# Reading an antibody interface with Immunity protein 26

The target is Immunity protein 26 from Pasteurellaceae, possibly a single domain of it, and the binder is an antibody Fv. Every structure and binding effect described here is computed, not measured.

Target sequence: MKKIQFKEGDLFFINDIKVGKKVFSFENKYRLGKLIYISSLFKDMIGFIPSEDTFNTIPENLNEIKFLENVIYTGNSELKNSNWKIIGYQNITNNEITLTKRRVANAIMIKDDEIRICTDDDYKKYKNQGIAGLAAVHYLLTNI

Starting heavy and light chains: VH: EVQLVESGGGLVQPGGSLRLSCAASEFTISNKDMSWVRQAPGKGLEWVSVIDDDGSTYYADSVKGRFTISRDSSKNTLYLQMNSLRAEDTAVYYCARLLNGIGFVYWGQGTLVTVSS VL: DIQMTQPPSPLFASVGDRVTITCRASQSISDYLAWYQQKPGKAPKLLIYKTGGLMSGVPSRFSGSGSETEFTLTISSLQPDDFATYYCQQLYNAPYTFGQGTKVEIK

A model of the two together, with the target as the first chain:
């Protein structure tokens, strides 16, 4: 029995998404993901940033990949089942950590850490965190 | 791993005083909402007090004027000063970290306070 | 203060049962409701936040639903590990009051 391990900083290839018998294809315009957040607080939740460019196949030089700054929060199932294959690693920068700044309920959080209670301005600026299901992840990635 | 460790519980006579401590590890309490929650033997959970991220304090009506929540950032420790203790204050006292709108995400093991003649 | 009401304890059930525990608020709390599990001699454990969000380590057989004043915790197929006391708590306004608890016991 093989147990799939992944860690913050892992780069992965975002393959076509399968939900039951439905396939949500990226039609040979695949993005890489950089795993910048694995929650130890919320069940199975991860945050990743997608590559700026799309690729037909896994690129040869992972060092030149630029990533977007919009974090997608979703479940970890595609990493667990190796459909999103780990292909490399990059250190996470302090700027990338701060990209996880978001509203969860009445708190402003970075990763799993509450940094303050929401002010009135925070409620206007930050929508409550959404956790994207797999179909929503496909929609988000195809409408960048 | 986040840990909250309470201490200072014990047997005290009615009208007496007791100070509970809660040492935190793996996070800094100085800008977090921290609470005391108690549970009388065989009874349910009762919120007691909170100190919020800016240092403002709030209390349940049953303890107002008798209990004081505070913290010492240099020791990363939360306190509950309990004065004028009554038999109905007998409970296990838990230290807990509140995430606003989410709930109490980390709890200590609890410390027993018994108020009895 | 917002009062939280849970059904009388205990609630008797057998392994494999679908168990539903209700919680009613004395006024609207939107969806600011949490559920806790507590076993004897242990601190409570947060299971569910914001009515239906699961905390890490919580089995998927647990779910929550409801809004405003009426909320439910559901265990889809009760397991031996699930015999415990369950508390709801509102996080809408301080004081953040708890329900009285509902103890799930073996039938």
């Amino acid at each position: 029995m093989k147990k799939i391990q992944f860690k913050e900083g892992d780069l992965f290839f975002i393959n076509d998404i399968k939900v039951g018998k439905k396939v949500f294809s990226f039609e040979n315009k695949y993005r890489l993901g950089k795993l910048i957040y694995i929650s130890s607080l919320f069940k199975d939740m991860i945050g990743f940033i997608p590559s700026e460019d799309t690729f037909n196949t896994i690129p040869e030089n992972l060092n030149e990949i630029k990533f977007l700054e919009n974090v997608i929060y979703t479940g970890n199932s595609e990493l667990k089942n190796s459909n999103w294959k780990i292909i490399g690693y990059q250190n996470i920068t302090n700027n990338e950590i701060t990209l996880t700044k978001r509203r969860v309920a009445n708190a402003i959080m970075i990763k799993d850490d509450e940094i303050r209670i929401c002010t009135d301005d925070d409620y206007k600026k930050y929508k409550n965190q959404g956790i994207a299901g797999l179909a929503a992840v496909h929609y988000l990635l195809t409408n960048i | 791993e986040v840990q909250l460790v309470e201490s200072g519980g014990g047997l005290v006579q009615p009208g007496g005083s007791l100070r509970l401590s809660c040492a935190a590890s793996e996070f800094t309490i100085s800008n977090k909402d921290m609470s005391w929650v108690r549970q009388a033997p065989g009874k349910g959970l009762e919120w007691v007090s909170v100190i919020d991220d800016d240092g403002s304090t709030y209390y349940a009506d049953s303890v107002k004027g008798r209990f004081t929540i505070s913290r010492d950032s240099s020791k990363n420790t939360l306190y509950l000063q309990m004065n004028s203790l009554r038999a109905e204050d007998t409970a296990v006292y838990y230290c807990a970290r509140l995430l606003n709108g989410i709930g109490f995400v980390y709890w200590g093991q609890g410390t027993l306070v018994t108020v009895s003649s | 203060d917002i009062q939280m009401t849970q059904p009388p304890s205990p609630l008797f059930a057998s392994v494999g049962d679908r168990v539903t525990i209700t919680c009613r608020a004395s006024q609207s709390i939107s969806d600011y409701l949490a559920w806790y599990q507590q076993k004897p001699g242990k601190a409570p454990k947060l299971l569910i936040y914001k009515t239906g969000g699961l905390m890490s380590g919580v089995p998927s057989r647990f779910s929550g639903s409801g809004s405003e004043t009426e909320f439910t915790l559901t265990i889809s197929s009760l397991q031996p590990d699930d015999f415990a006391t369950y508390y709801c708590q509102q996080l809408y306004n301080a004081p953040y009051t708890f329900g009285q608890g509902t103890k799930v016991e073996i039938k």

Numbering is sequential along each chain, not by an antibody scheme. The site combines target strand residues, including V104, M109, D113, E114 and I117, with loop residues, including L41, F42, K43, A105 and N106. The heavy chain faces most of the strand surface, while the light chain lies along L41 to K43 and also reaches N106.

## Heavy-chain N100→Q + light-chain Y92→K

Q: Would this mutant hurt the binder's grip on the target?

A: No, it is predicted to improve it greatly. In CDR-H3, Q100 keeps the backbone hydrogen bond to target N106 and the packing against N106 and I117, but gives up the hydrogen bonds N100 makes to target E114. Position 92, in CDR-L3, has no lasting target contact either way. The contacts do not explain the gain, and neither change can take sole credit. Both carry forward.

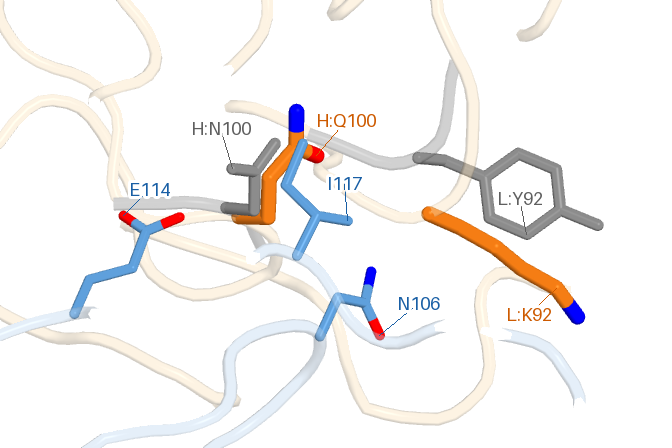
Heavy-chain N100→Q + light-chain Y92→K with target N106, E114 and I117, with old side chains gray, new ones orange and target residues blue. In every panel, a dashed line is a polar contact in that particular model; the description keeps to bonds found in a majority of the models.

## Light-chain Y49→F + L91→E

Q: Should this pair be considered a gain-of-binding mutant?

A: No, it is predicted to lose binding against the best design so far. Framework position 49 still packs against target F42 without its hydroxyl. In CDR-L3, L91 grazes target N106, whereas E91 makes no stable contact. The missing hydroxyl or the added charge could be responsible, and both changes are dropped.

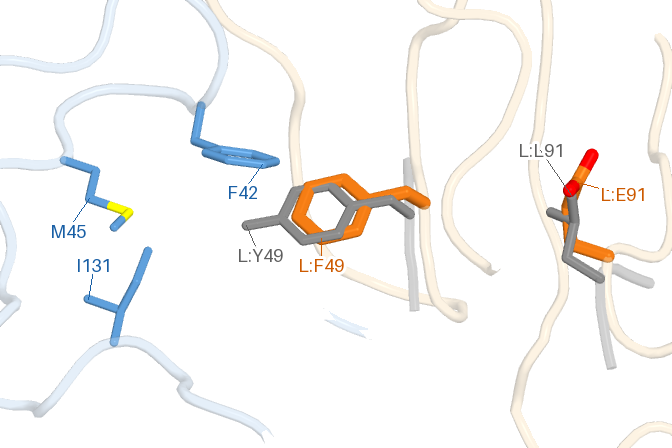
Light-chain Y49→F + L91→E with target F42, M45 and I131.

## Heavy-chain D33→Y

Q: Is predicted binding lower or higher after D33→Y?

A: Lower. In CDR-H1, D33 rests against target I117, close to the like charge of target E114. Tyrosine removes that charge and still touches I117, but heavy-chain D53 loses its hydrogen bond and packing there, and heavy-chain Q100 loses its backbone bond to target N106. The large ring probably displaces its neighbors, so D33 stays.

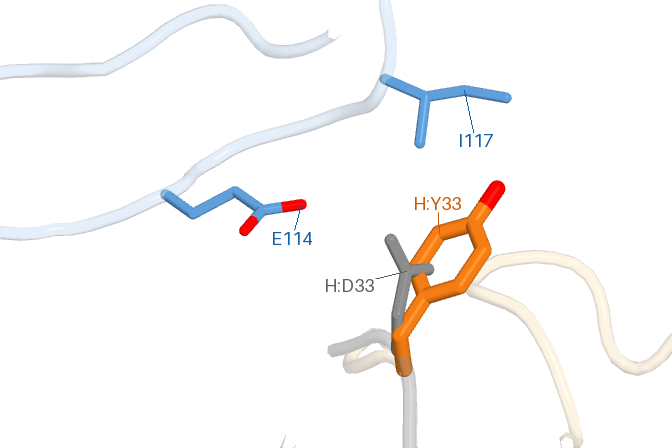
Heavy-chain D33→Y with target E114 and I117.

## Light-chain Y49→M

Q: Hypothetically, would Y49→M make the binder worse or better?

A: Far worse, by prediction. Y49 packs against target F42, while the methionine mutant cannot be placed on the target with confidence. A flexible chain may be a poor substitute for a flat ring beside F42, and the tyrosine is kept.

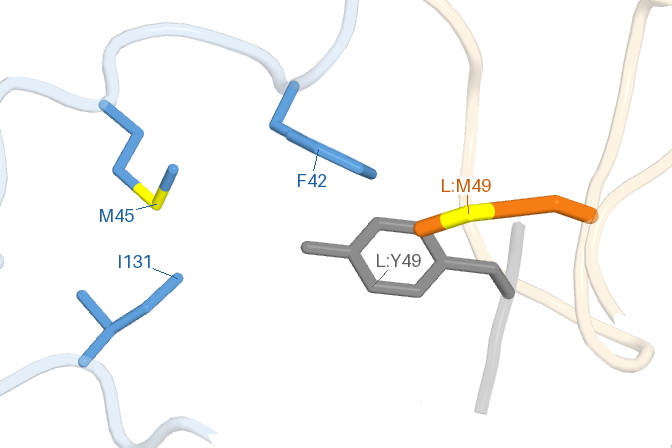
Light-chain Y49→M with target F42, M45 and I131.

## Heavy-chain K32→R

Q: Would K32→R weaken the binder's hold?

A: No, predicted binding holds about steady. In the best design so far, this CDR-H1 lysine forms a salt bridge with target D113, and arginine forms it too. Either positive side chain seems to serve, so K32 remains.

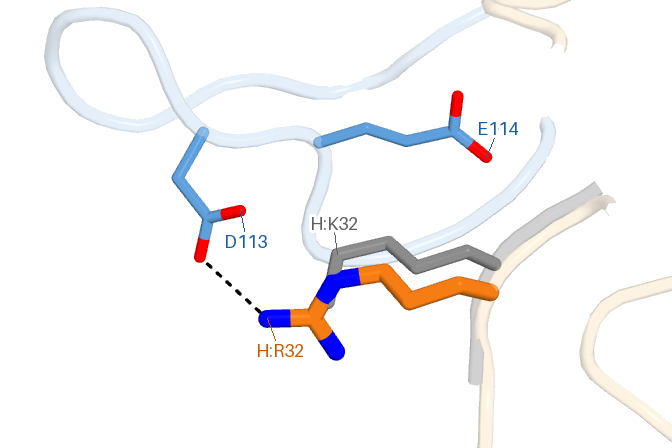
Heavy-chain K32→R with target D113 and E114.

## Heavy-chain G101→W + light-chain S56→Y

Q: Does this mutant count as a gain in binding?

A: No, a large loss is predicted. G101 in CDR-H3 just brushes target A105 and N106, while S56 in CDR-L2 lies against target L41 and shares a backbone hydrogen bond with it. With two large rings in their place, no reliable binding pose emerges. Either could crowd the interface, and neither is kept.

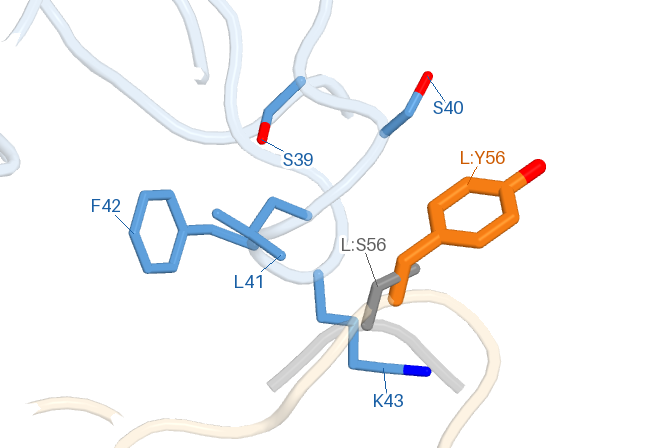
Light-chain S56→Y with target S39, S40, L41, F42 and K43.

## Heavy-chain Q100→L

Q: Is binding expected to be lower or higher after Q100→L?

A: Much lower. Q100 bonds to the backbone of target N106 and packs against N106 and I117, but the leucine mutant has no dependable pose. Although leucine offers the same backbone groups, its branched, nonpolar side chain may fit badly near target N106 and E114. Glutamine stays.

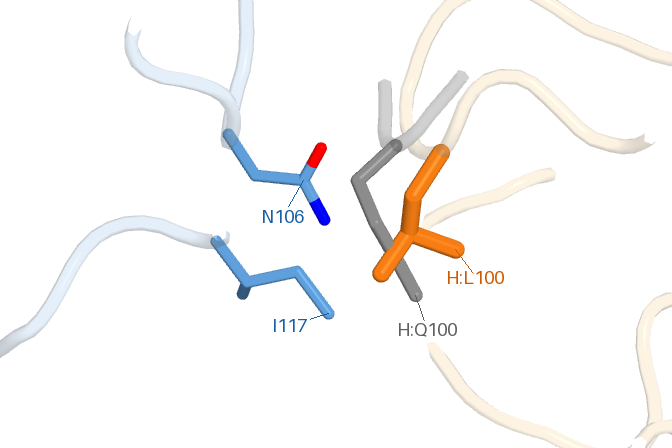
Heavy-chain Q100→L with target N106 and I117.

## Heavy-chain G101→K

Q: In principle, would G101→K make binding worse or better?

A: The prediction is far worse. Glycine's light touch on target A105 and N106 gives way to a complex that cannot be modelled confidently. This lone change suggests that the position cannot take a long, charged side chain, and it is discarded.

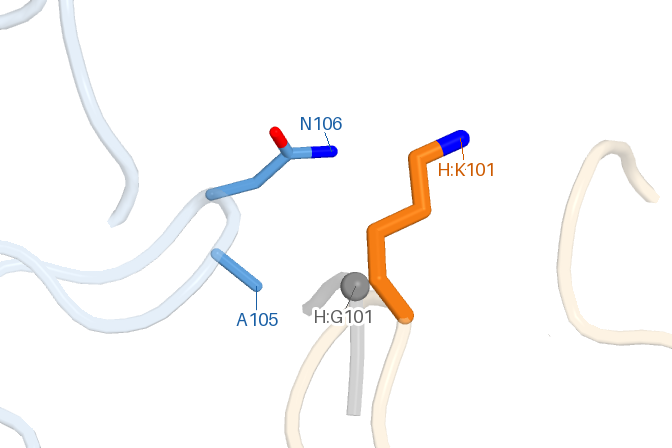
Heavy-chain G101→K with target A105 and N106.

## Heavy-chain G101→I + light-chain K50→R

Q: Would this pair loosen the binder's grip?

A: Yes, it is predicted to weaken binding sharply. K50 in CDR-L2 packs against target A105, which G101 also skims, and the mutant finds no convincing pose. The earlier result at 101 makes isoleucine a suspect, but arginine's share is unknown. Both are dropped.

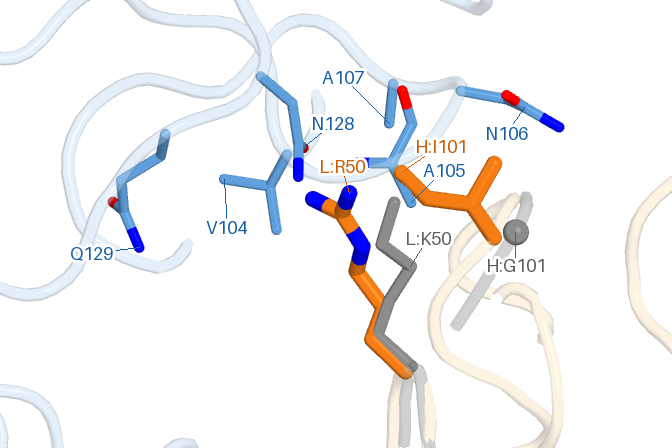
Light-chain K50→R + heavy-chain G101→I, overlaid on the earlier design's pose, with target V104, A105, N106, A107, N128 and Q129.

## Heavy-chain G101→N

Q: Should G101→N be classed as a gain-of-binding change?

A: No, predicted binding falls steeply. Even a modest polar side chain beside target A105 and N106 leaves the pose uncertain. Since every mutant that replaces G101 fares badly, the loop probably needs either the space glycine leaves or its unusual backbone freedom. G101 remains.

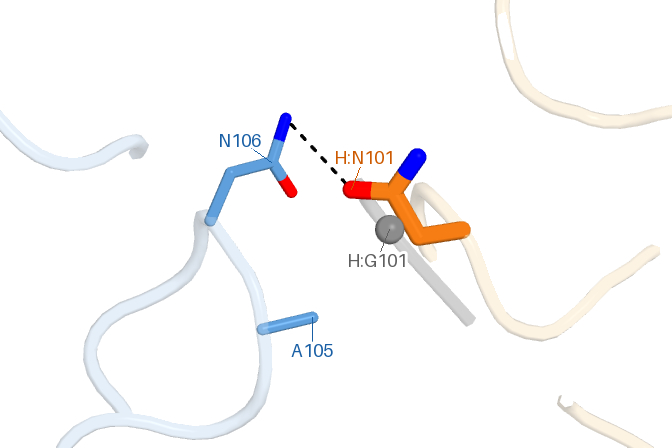
Heavy-chain G101→N with target A105 and N106.

## Heavy-chain R97→Y

Q: Is computed binding lower or higher after R97→Y?

A: Much higher. This CDR-H3 arginine forms a salt bridge with target D113 in the starting design, but in the best design so far it only grazes D113 and E114. Tyrosine makes a hydrogen bond to E114. Heavy-chain K32 also gains packing against E114 and a bond to its backbone, and heavy-chain L99 reaches target M109.

Some packing is lost, by heavy-chain I102 on target F42, heavy-chain V105 on L41 and light-chain K50 on A105. A well-placed hydroxyl and a closer fit along the strand appear to outweigh this and the loss of a loosely engaged charge. Y97 carries forward.

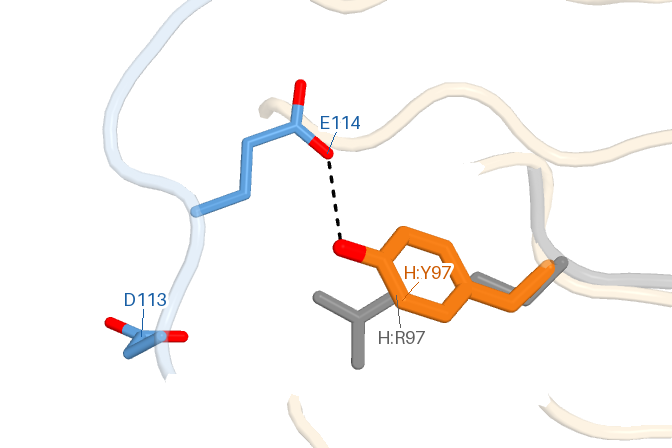
Heavy-chain R97→Y with target D113 and E114.

## Heavy-chain L99→N

Q: Hypothetically, would L99→N leave the binder worse or better?

A: Far worse, in the prediction. L99 in CDR-H3 packs against target M109 and E114, whereas asparagine keeps only E114. Heavy-chain K32 also loses its salt bridge to D113 and its packing on E114. New contacts with target F42, A105 and N128 do not compensate. Leucine's nonpolar contact with M109 probably helps seat this region, so L99 stays.

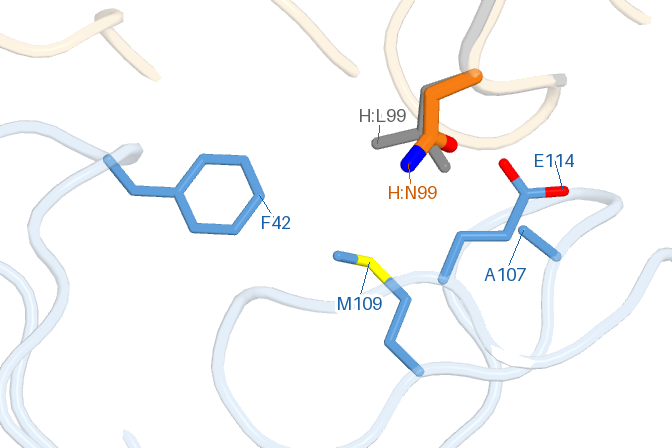
Heavy-chain L99→N with target F42, A107, M109 and E114.

## Heavy-chain D33→S

Q: Would D33→S hurt the binder's hold on the target?

A: No, it is predicted to improve it. Serine only skims target E114 and I117, giving up aspartate's packing on I117 but removing a negative charge beside E114. Heavy-chain D53 also ceases to sit close to that acid. Relief of repulsion is the likely reason. Tyrosine removes the charge too yet fares worse, so small size seems to matter as well. S33 carries forward.

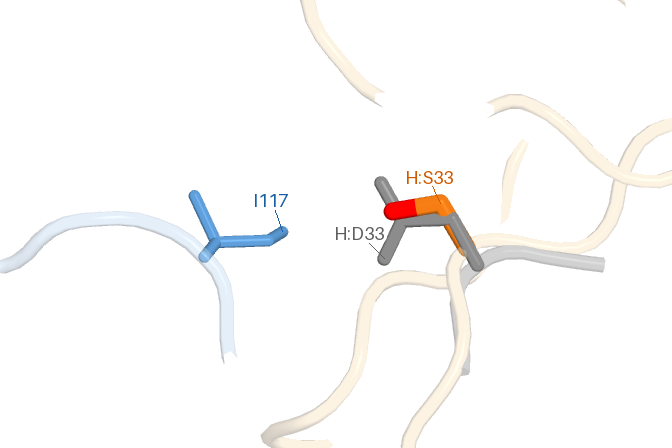
Heavy-chain D33→S with target I117.

## Heavy-chain Q100→S

Q: Should Q100→S be considered a gain-of-binding change?

A: No, it is predicted to be roughly neutral. Serine keeps the backbone bond and packing with target N106, and trades the contact with I117 for a hydrogen bond to E114. Set beside leucine's result, this suggests that polarity matters more here than length. Q100 is retained.

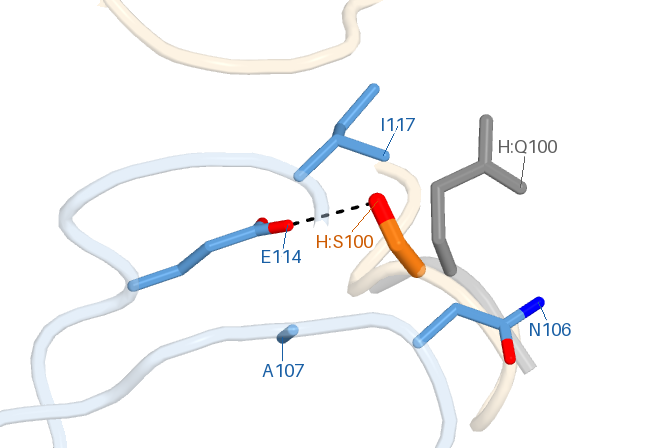
Heavy-chain Q100→S with target N106, A107, E114 and I117.

## Heavy-chain D52→Y + light-chain Y32→F

Q: Is modelled binding lower or higher after this pair?

A: Neither; it is essentially the same. Position 52 in CDR-H2 packs against target I117 with either side chain. In CDR-L1, F32 still packs against target N106 but lacks tyrosine's hydrogen bond to it. Both changes may be harmless, or they may offset each other. Neither is adopted.

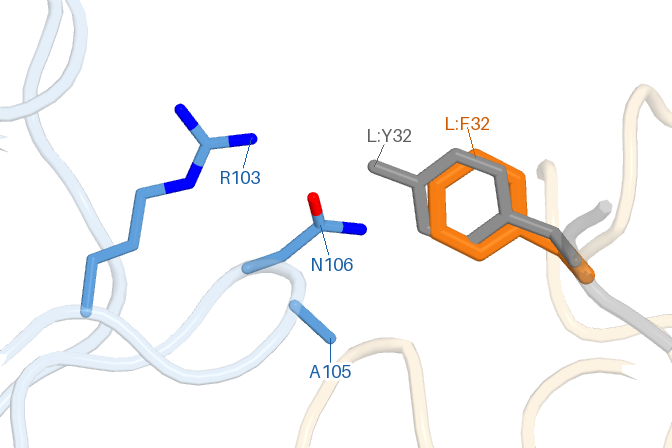
Light-chain Y32→F with target R103, A105 and N106.

## The resulting design

The best design overall carries heavy-chain D33→S + R97→Y + N100→Q with light-chain Y92→K. It is predicted to bind far better than the start, with a confidently modelled interface.

Final heavy and light chains: VH: EVQLVESGGGLVQPGGSLRLSCAASEFTISNKSMSWVRQAPGKGLEWVSVIDDDGSTYYADSVKGRFTISRDSSKNTLYLQMNSLRAEDTAVYYCAYLLQGIGFVYWGQGTLVTVSS VL: DIQMTQPPSPLFASVGDRVTITCRASQSISDYLAWYQQKPGKAPKLLIYKTGGLMSGVPSRFSGSGSETEFTLTISSLQPDDFATYYCQQLKNAPYTFGQGTKVEIK

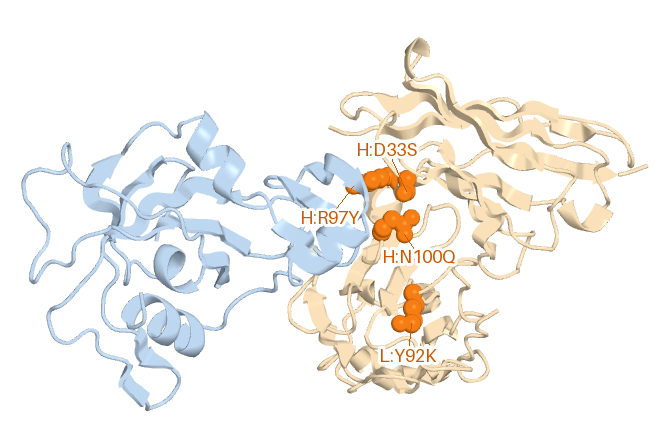
The whole final complex, with the target pale blue, the binder pale orange and side chains that differ from the start as orange spheres.

## What this target wants

Along target M109 to I117, the predictions favor a positive side chain at heavy-chain 32 for D113, tyrosine at heavy-chain 97 to bond with E114, and nonpolar leucine at heavy-chain 99 against M109. Heavy-chain 33 does best small and uncharged, while heavy-chain D52 and D53 cover I117.

Around target N106, they favor polar glutamine or serine at heavy-chain 100, preserving the backbone bond, and glycine at 101. A ring at light-chain 32 packs against N106, and heavy-chain I102 covers V104 and A105. At the L41 to K43 loop, they favor light-chain Y49 against F42, with light-chain L54, S56 and V58 supplying backbone hydrogen bonds.

They argue against an acid or a bulky ring at heavy-chain 33, asparagine at heavy-chain 99, leucine at heavy-chain 100, methionine at light-chain 49, and replacing the glycine at heavy-chain 101.